# Nanobody mutations against a Clostridium helix-turn-helix domain-containing protein

Target: MEDYLLSVSDVAKRLDISRNQTYELINRGLIKTLKFKSLKVRNSEINRFLSEYEGKDLSDLDNIRNLDLI

Starting nanobody, numbered sequentially along its chain: QVQLAETGGGLVQPGGARTLSCAASESISGIYDLGWYRQAPGKPRELVAEITTDGETKYGDSLKGRFTISRDNAANTVNLQMNNLAPEDTALYYCNALLESDYGGTNYWGQGTQVTVSS

Predicted structure:
Amino acid sequence: MEDYLLSVSDVAKRLDISRNQTYELINRGLIKTLKFKSLKVRNSEINRFLSEYEGKDLSDLDNIRNLDLI
Amino acid sequence: QVQLAETGGGLVQPGGARTLSCAASESISGIYDLGWYRQAPGKPRELVAEITTDGETKYGDSLKGRFTISRDNAANTVNLQMNNLAPEDTALYYCNALLESDYGGTNYWGQGTQVTVSS
Repeated sequence: MEDYLLSVSDVAKRLDISRNQTYELINRGLIKTLKFKSLKVRNSEINRFLSEYEGKDLSDLDNIRNLDLI
Repeated sequence: QVQLAETGGGLVQPGGARTLSCAASESISGIYDLGWYRQAPGKPRELVAEITTDGETKYGDSLKGRFTISRDNAANTVNLQMNNLAPEDTALYYCNALLESDYGGTNYWGQGTQVTVSS
């Protein structure tokens, strides 16, 4: 599968969150990055992050828990 | 390194308006993404508004149309105009500055200003 790179701004748009929130994910190591001249994220890393955290409540990164669904 | 100080909080009646202001210890033009976040008791902190160095804005999903972020480079402040306030807007409001670096981004936070909406 072909992979490609996203900027931090692209990641923020992809996840529909702020750039602040995107850096919170990066700084905590929840999303891995590559550094060329600037930070980049592989499309496959976004897919891994989404797969790993499916069903989780990420509104508080200090207290990640399962979503409470009936 | 930048230090942020919020003002403008207080008690407001439902339907009221309020402007929050955040003063920065160094120039906010050119290198900081700026924002406002809020935290109600027992809840995680959530995005209210972000304005990038290029002037692009993003607002929290539940706040569309009621809140406006702006920067005032002459006053060295970032401001949040809040309209039609409701009890669910009661929270501690934090100013934020994001500085991008080669190693990621650093978020700087103010101490917060309380906004309380009551009848």

None of these binders has been made or tested; all structures and binding effects are computed.

## Round 1: G to S at position 104

Is this variant predicted to grip the target more tightly than the starting binder?

Result: Seemingly not; its grip loosens. G104, in the binder's CDR3 loop, only grazes target Y23 and L39. With serine, no reliable pose emerges, perhaps because the loop needs glycine's flexibility. The starting design stays.

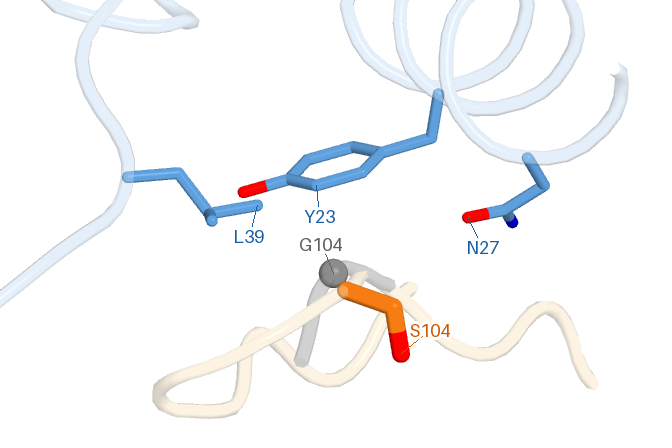
G to S at position 104 near target Y23, N27 and L39, with the old side chain gray, the new orange and target residues blue. Each close-up shows one of several predicted models, with close polar atoms joined by dashes; only those that persist from model to model count as bonds in the text.

## Round 2: E to H at position 50, D to S at 102, Y to W at 103

What consequence do these mutations have for predicted binding?

Result: It becomes much weaker. Binder E50, in CDR2, lies against target S18 and R19 and hydrogen-bonds to the backbone of R19 and N20. In CDR3, D102 rests on target K35 and Y103 brushes L39. The variant has no dependable pose, and no single mutation can be blamed.

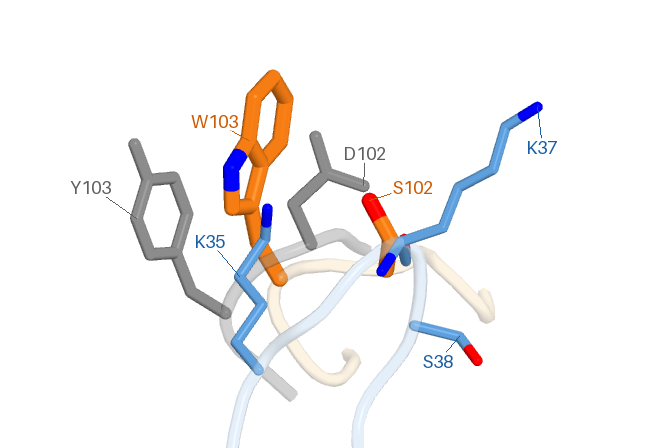
Y to W at position 103 and D to S at 102, overlaid on the earlier pose, near target K35, K37 and S38.

## Round 3: E to T at position 100

How does this mutation change modelled binding?

Result: It erodes binding. E100, in CDR3, forms a salt bridge with target R19 and a hydrogen bond with Y23. Threonine, short and neutral, still leans on Y23 but makes neither bond, which probably explains the decline. Binder G105 also loses its backbone hydrogen bond to target N27.

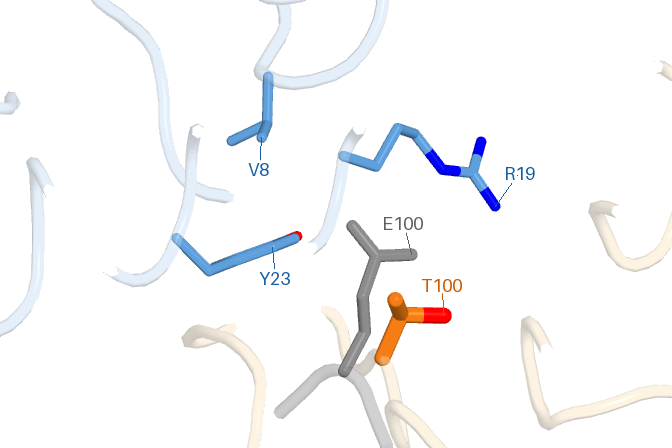
E to T at position 100 near target V8, R19 and Y23.

## Round 4: I to K at position 31

Is this mutation tolerated without loss of predicted affinity?

Result: Yes, and predicted affinity even improves. Neither residue at this CDR1 position contacts the target steadily, so the effect is presumably indirect. Elsewhere, binder N107 gains a hydrogen bond to the backbone of target N20. The K31 variant becomes the best design so far.

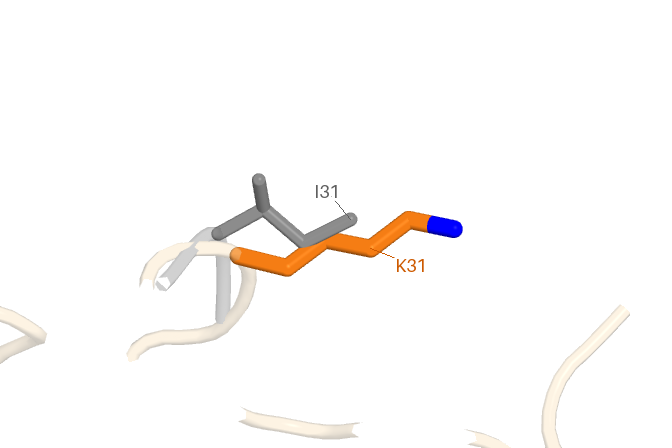
I to K at position 31, with no target residue close enough to draw.

## Round 5: K to F at position 58, G to L at 104, G to M at 105

Against the best design so far, is the prediction better, worse or a tie?

Result: Far worse. Binder K58, in CDR2, pairs with target D16 and touches I17 and S18, while G105 bonds to N27 through its backbone. No trustworthy pose remains. Losing the positive charge or crowding the two glycine positions could each contribute.

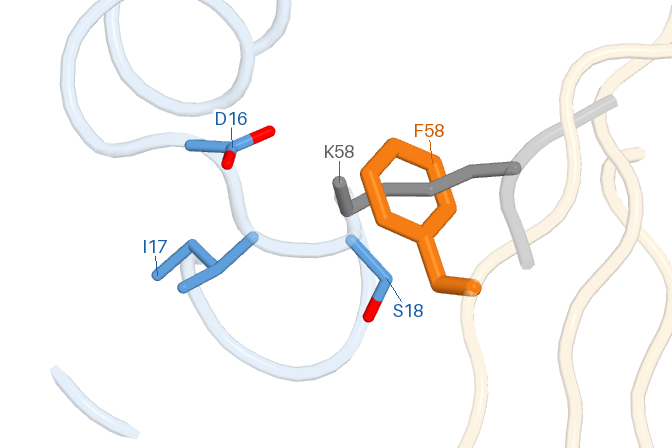
K to F at position 58 near target D16, I17 and S18.

## Round 6: E to Q at position 50

Does this mutation raise, lower or preserve predicted binding?

Result: It lowers it sharply, leaving the pose uncertain. Glutamine matches glutamate's size but lacks its charge. This suggests that the backbone NH groups of target R19 and N20 favor a carboxylate, a stronger hydrogen-bond acceptor.

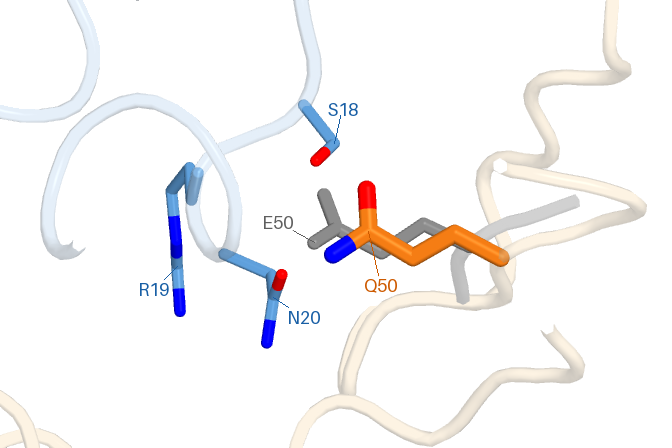
E to Q at position 50 near target S18, R19 and N20.

## Round 7: K to N at position 31

Is this variant expected to hold the target more tightly?

Result: Seemingly not; its hold slackens. Asparagine also makes no steady contact, and binder N107's bond to the target N20 backbone disappears. Direct contacts do not explain the preference for lysine, which stays.

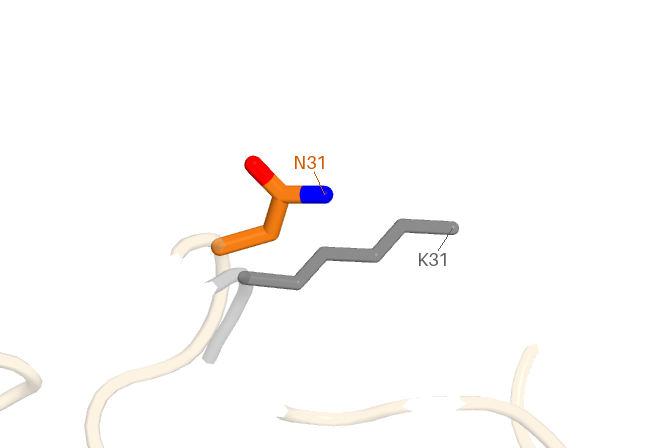
K to N at position 31, with no target residue within drawing range.

## Round 8: N to K at position 107

What does this mutation do to computed binding?

Result: Binding becomes much weaker. In CDR3, lysine keeps asparagine's bonds to target N20 and turns a hydrogen bond with E24 into a salt bridge. However, in the binder's framework, Y37 loses its bond to target S18, and P44 leaves S59 and D60. The longer side chain may nudge the framework away.

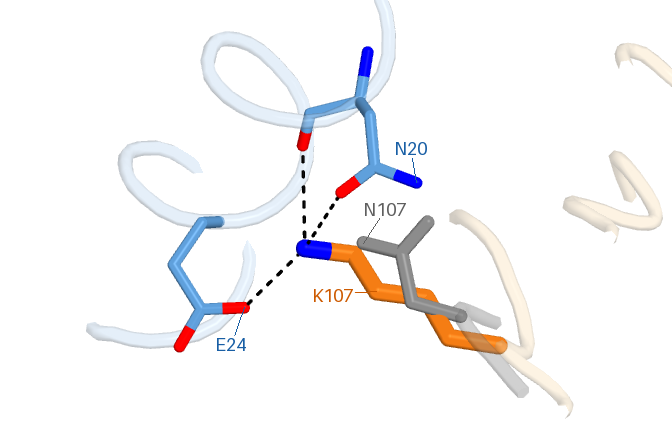
N to K at position 107 near target N20 and E24.

## Round 9: G to S at position 104, with K31 present

How does this mutation now change predicted binding?

Result: It erodes binding severely. Glycine's light touch on target Y23 and L39 again gives way to an unresolved pose, so K31 does not rescue serine.

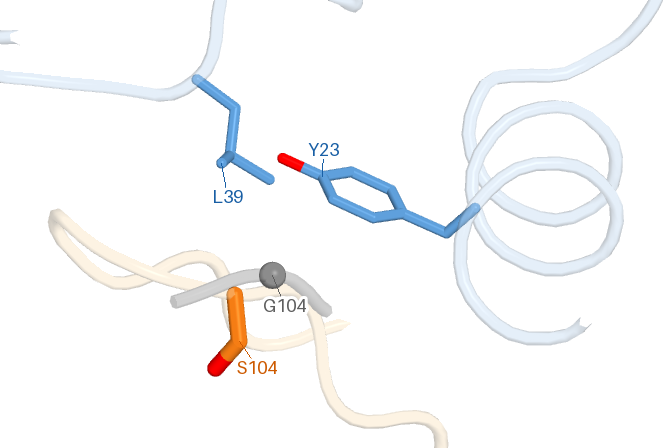
G to S at position 104 near target Y23 and L39.

## Round 10: G to D at position 104

Is aspartate tolerated here without loss of modelled affinity?

Result: No, modelled affinity falls steeply, and the binder cannot be placed reliably. As with serine, the cause may be loop shape, since glycine barely meets the target but allows backbone angles that other residues resist.

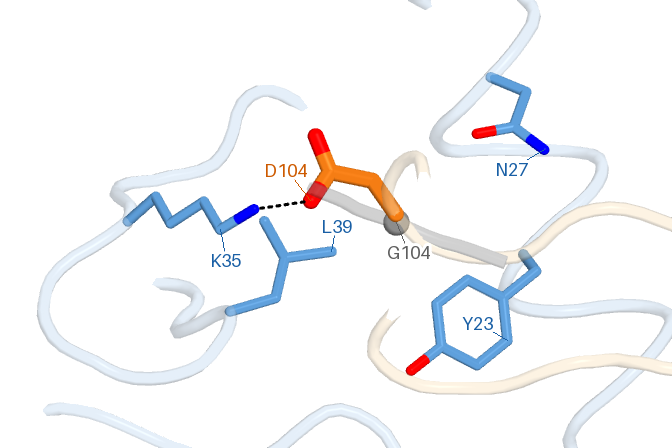
G to D at position 104 near target Y23, N27, K35 and L39.

## Round 11: L to E at position 98

Is the predicted outcome better, worse or a tie?

Result: Far worse, with no credible pose. L98, in CDR3, nestles against target R19 and Y23. Although R19 is positive, binder D33, E50 and E100 already surround it, so another acid may be hard to accommodate.

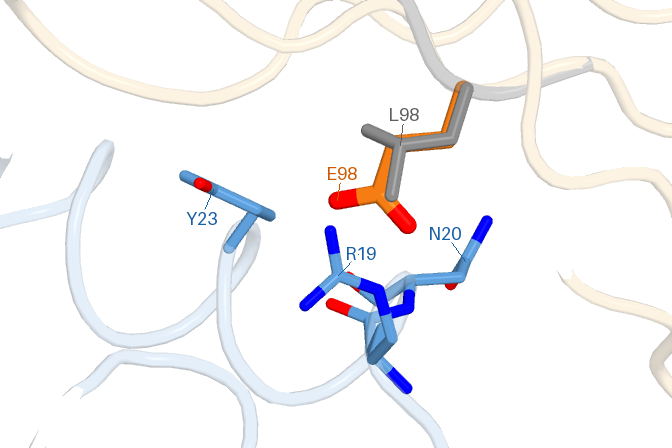
L to E at position 98, overlaid on the earlier pose, near target R19, N20 and Y23.

## Round 12: G to S at position 30, K to Y at 58, L to F at 98

Do these mutations raise, lower or preserve expected binding?

Result: They lower it greatly, and the pose is indeterminate. G30, in CDR1, has no steady target contact. Tyrosine cannot supply K58's salt bridge to target D16, and phenylalanine may crowd R19 and Y23, but these effects cannot be separated.

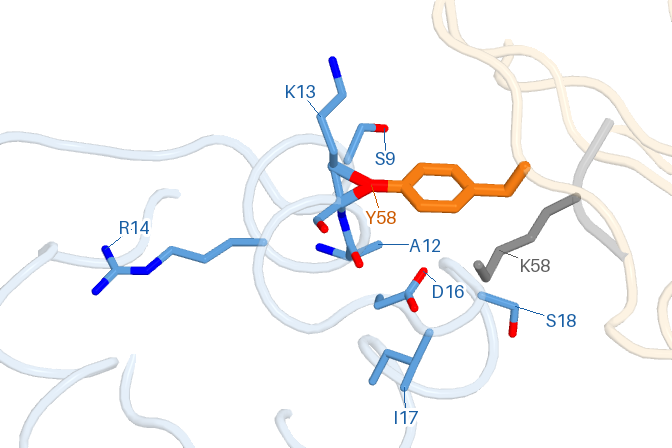
K to Y at position 58 near target residues including K13, D16, I17 and S18.

## Round 13: L to T at position 98

Does this variant grip the target more tightly in the model?

Result: Seemingly yes. Threonine gives up target R19, keeps Y23 and adds a hydrogen bond to N20, plausibly suiting this partly polar site. Binder T52 now touches R19, and E100 trades its R19 salt bridge for contact and a backbone bond with target L39. Binder D61 no longer sits near the like-charged target D16, though N107 loses its N20 backbone bond. T98 joins K31 in the best design so far.

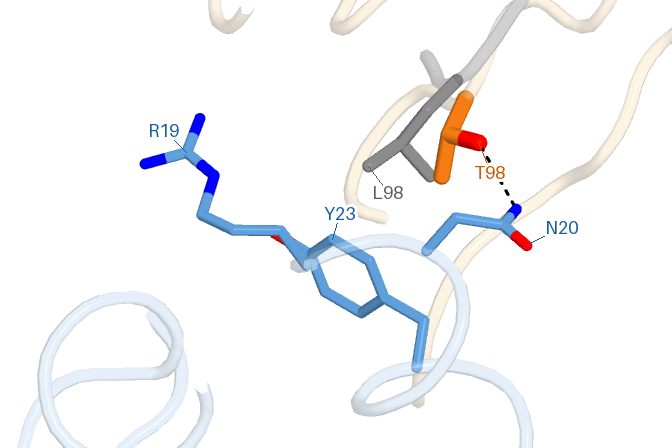
L to T at position 98 near target R19, N20 and Y23.

## Round 14: T to V at position 53, T to S at 98, S to L at 101

What consequence do these mutations have for modelled binding?

Result: It becomes much weaker, with no convincing pose. Binder T53 (CDR2) skims target R19, and S101 (CDR3) skims L39. Serine lacks a methyl group that may help T98 rest on Y23, but any of the three could be responsible.

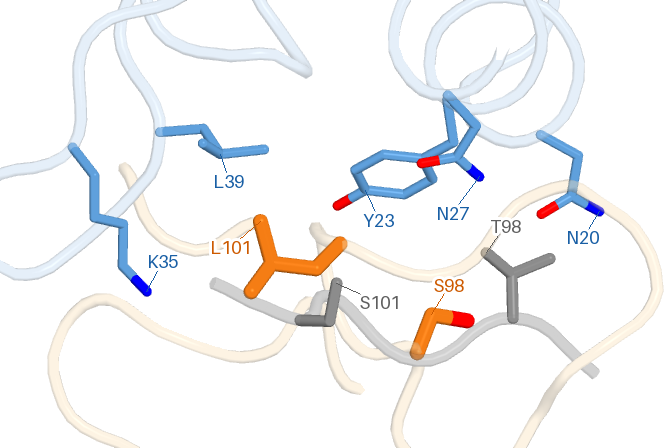
S to L at position 101 and T to S at 98 near target N20, Y23, N27, K35 and L39.

## Round 15: T to L at position 98, D to E at 102, N to S at 107

How do these mutations change predicted binding?

Result: They boost it. Leucine covers target R19, N20 and Y23. E102 rests on K35 without D102's salt bridge, and S107 bonds to N20 but no longer E24. Binder E100 regains its R19 salt bridge and Y103 meets K35, while D61 again nears target D16. The T52–R19 and K58–S18 contacts and E100's bond to L39 are lost. The credit belongs to the combination, which becomes the best design so far.

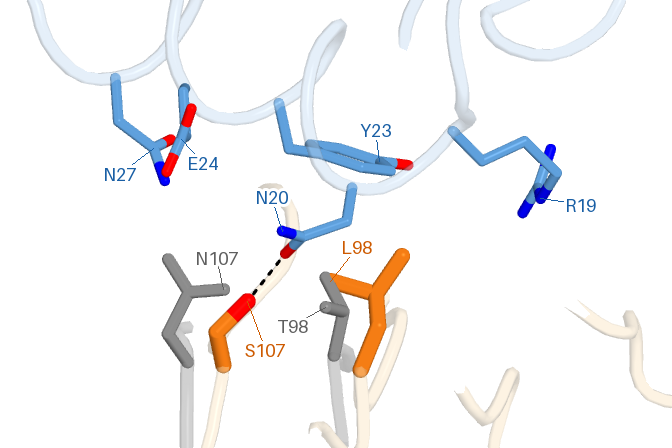
T to L at position 98 and N to S at 107 near target R19, N20, Y23, E24 and N27.

## Round 16: E to L at position 102

Is this mutation tolerated without loss of computed affinity?

Result: No, computed affinity drops. Glutamate lies against target K35, whereas leucine only brushes K35, K37 and L39. This lysine-rich loop probably favors a negative partner.

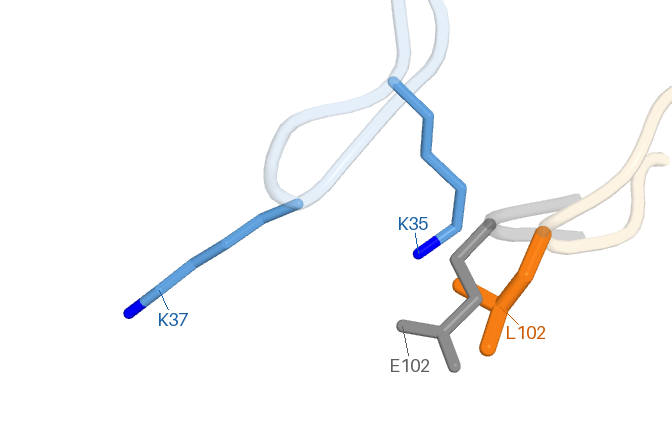
E to L at position 102 near target K35 and K37.

## Round 17: N to W at position 96, L to V at 98, E to D at 102

Is the modelled outcome better, worse or a tie?

Result: Far worse. In CDR3, N96 scarcely reaches target N20, whereas tryptophan presses on R19 and N20 and bonds to N20. V98 keeps only Y23, and D102 forms a salt bridge with K35. The pose shifts: binder E100 gains target L39, but P44 leaves S59 and D60, and E50 loses its N20 backbone bond. Tryptophan's bulk may cause the shift, though it is not tried alone.

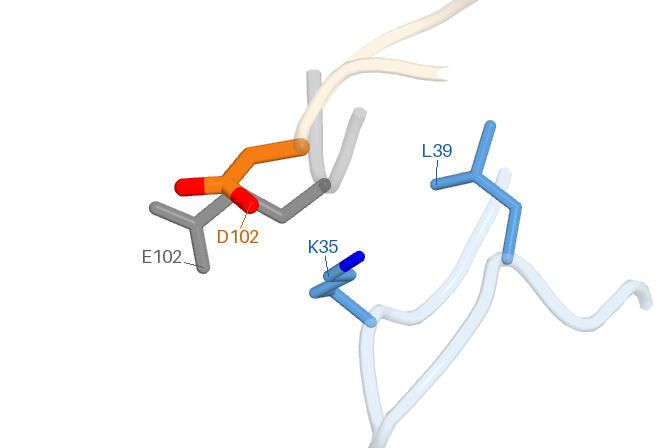
E to D at position 102 near target K35 and L39, with the old binder overlaid on the new pose.

## The best design overall

The round 15 design carries I to K at position 31, D to E at 102 and N to S at 107. Its modelled interface is confident, and it is predicted to bind far better than the start.

Final sequence: QVQLAETGGGLVQPGGARTLSCAASESISGKYDLGWYRQAPGKPRELVAEITTDGETKYGDSLKGRFTISRDNAANTVNLQMNNLAPEDTALYYCNALLESEYGGTSYWGQGTQVTVSS

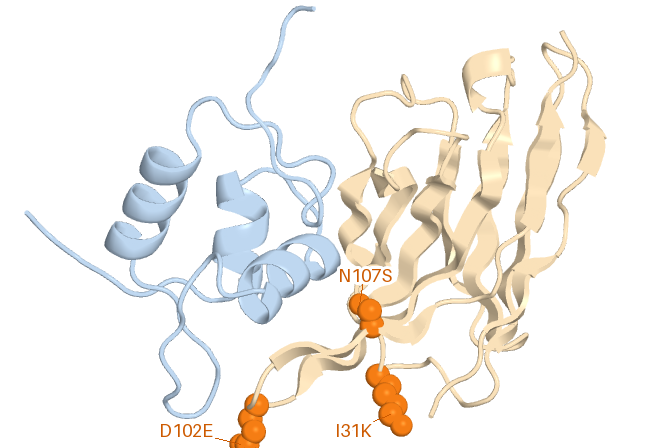
The final complex, with the target pale blue, the binder pale orange and side chains that differ from the start as orange spheres.

## What this target wants

The predictions favor a binder centered on target S18, R19, N20 and Y23. Binder E50 needs its carboxylate for the backbone there, while D33 and E100 pair with R19. Position 98 suits leucine or threonine against Y23, and position 107 a short polar side chain bonding to N20.

Around this core, the models favor an acid at binder position 102 beside target K35, glycine at 104 and, indirectly, lysine at 31. Binder K58 pairs with target D16 and E56 with K13, while framework Y37, L47 and P44 add support, though none of these is mutated alone.

The predictions argue against neutralizing binder E50, E100 or E102, placing an acid at 98, replacing G104 or putting lysine at 107. A new salt bridge appears to be a poor trade when framework contacts are lost with it.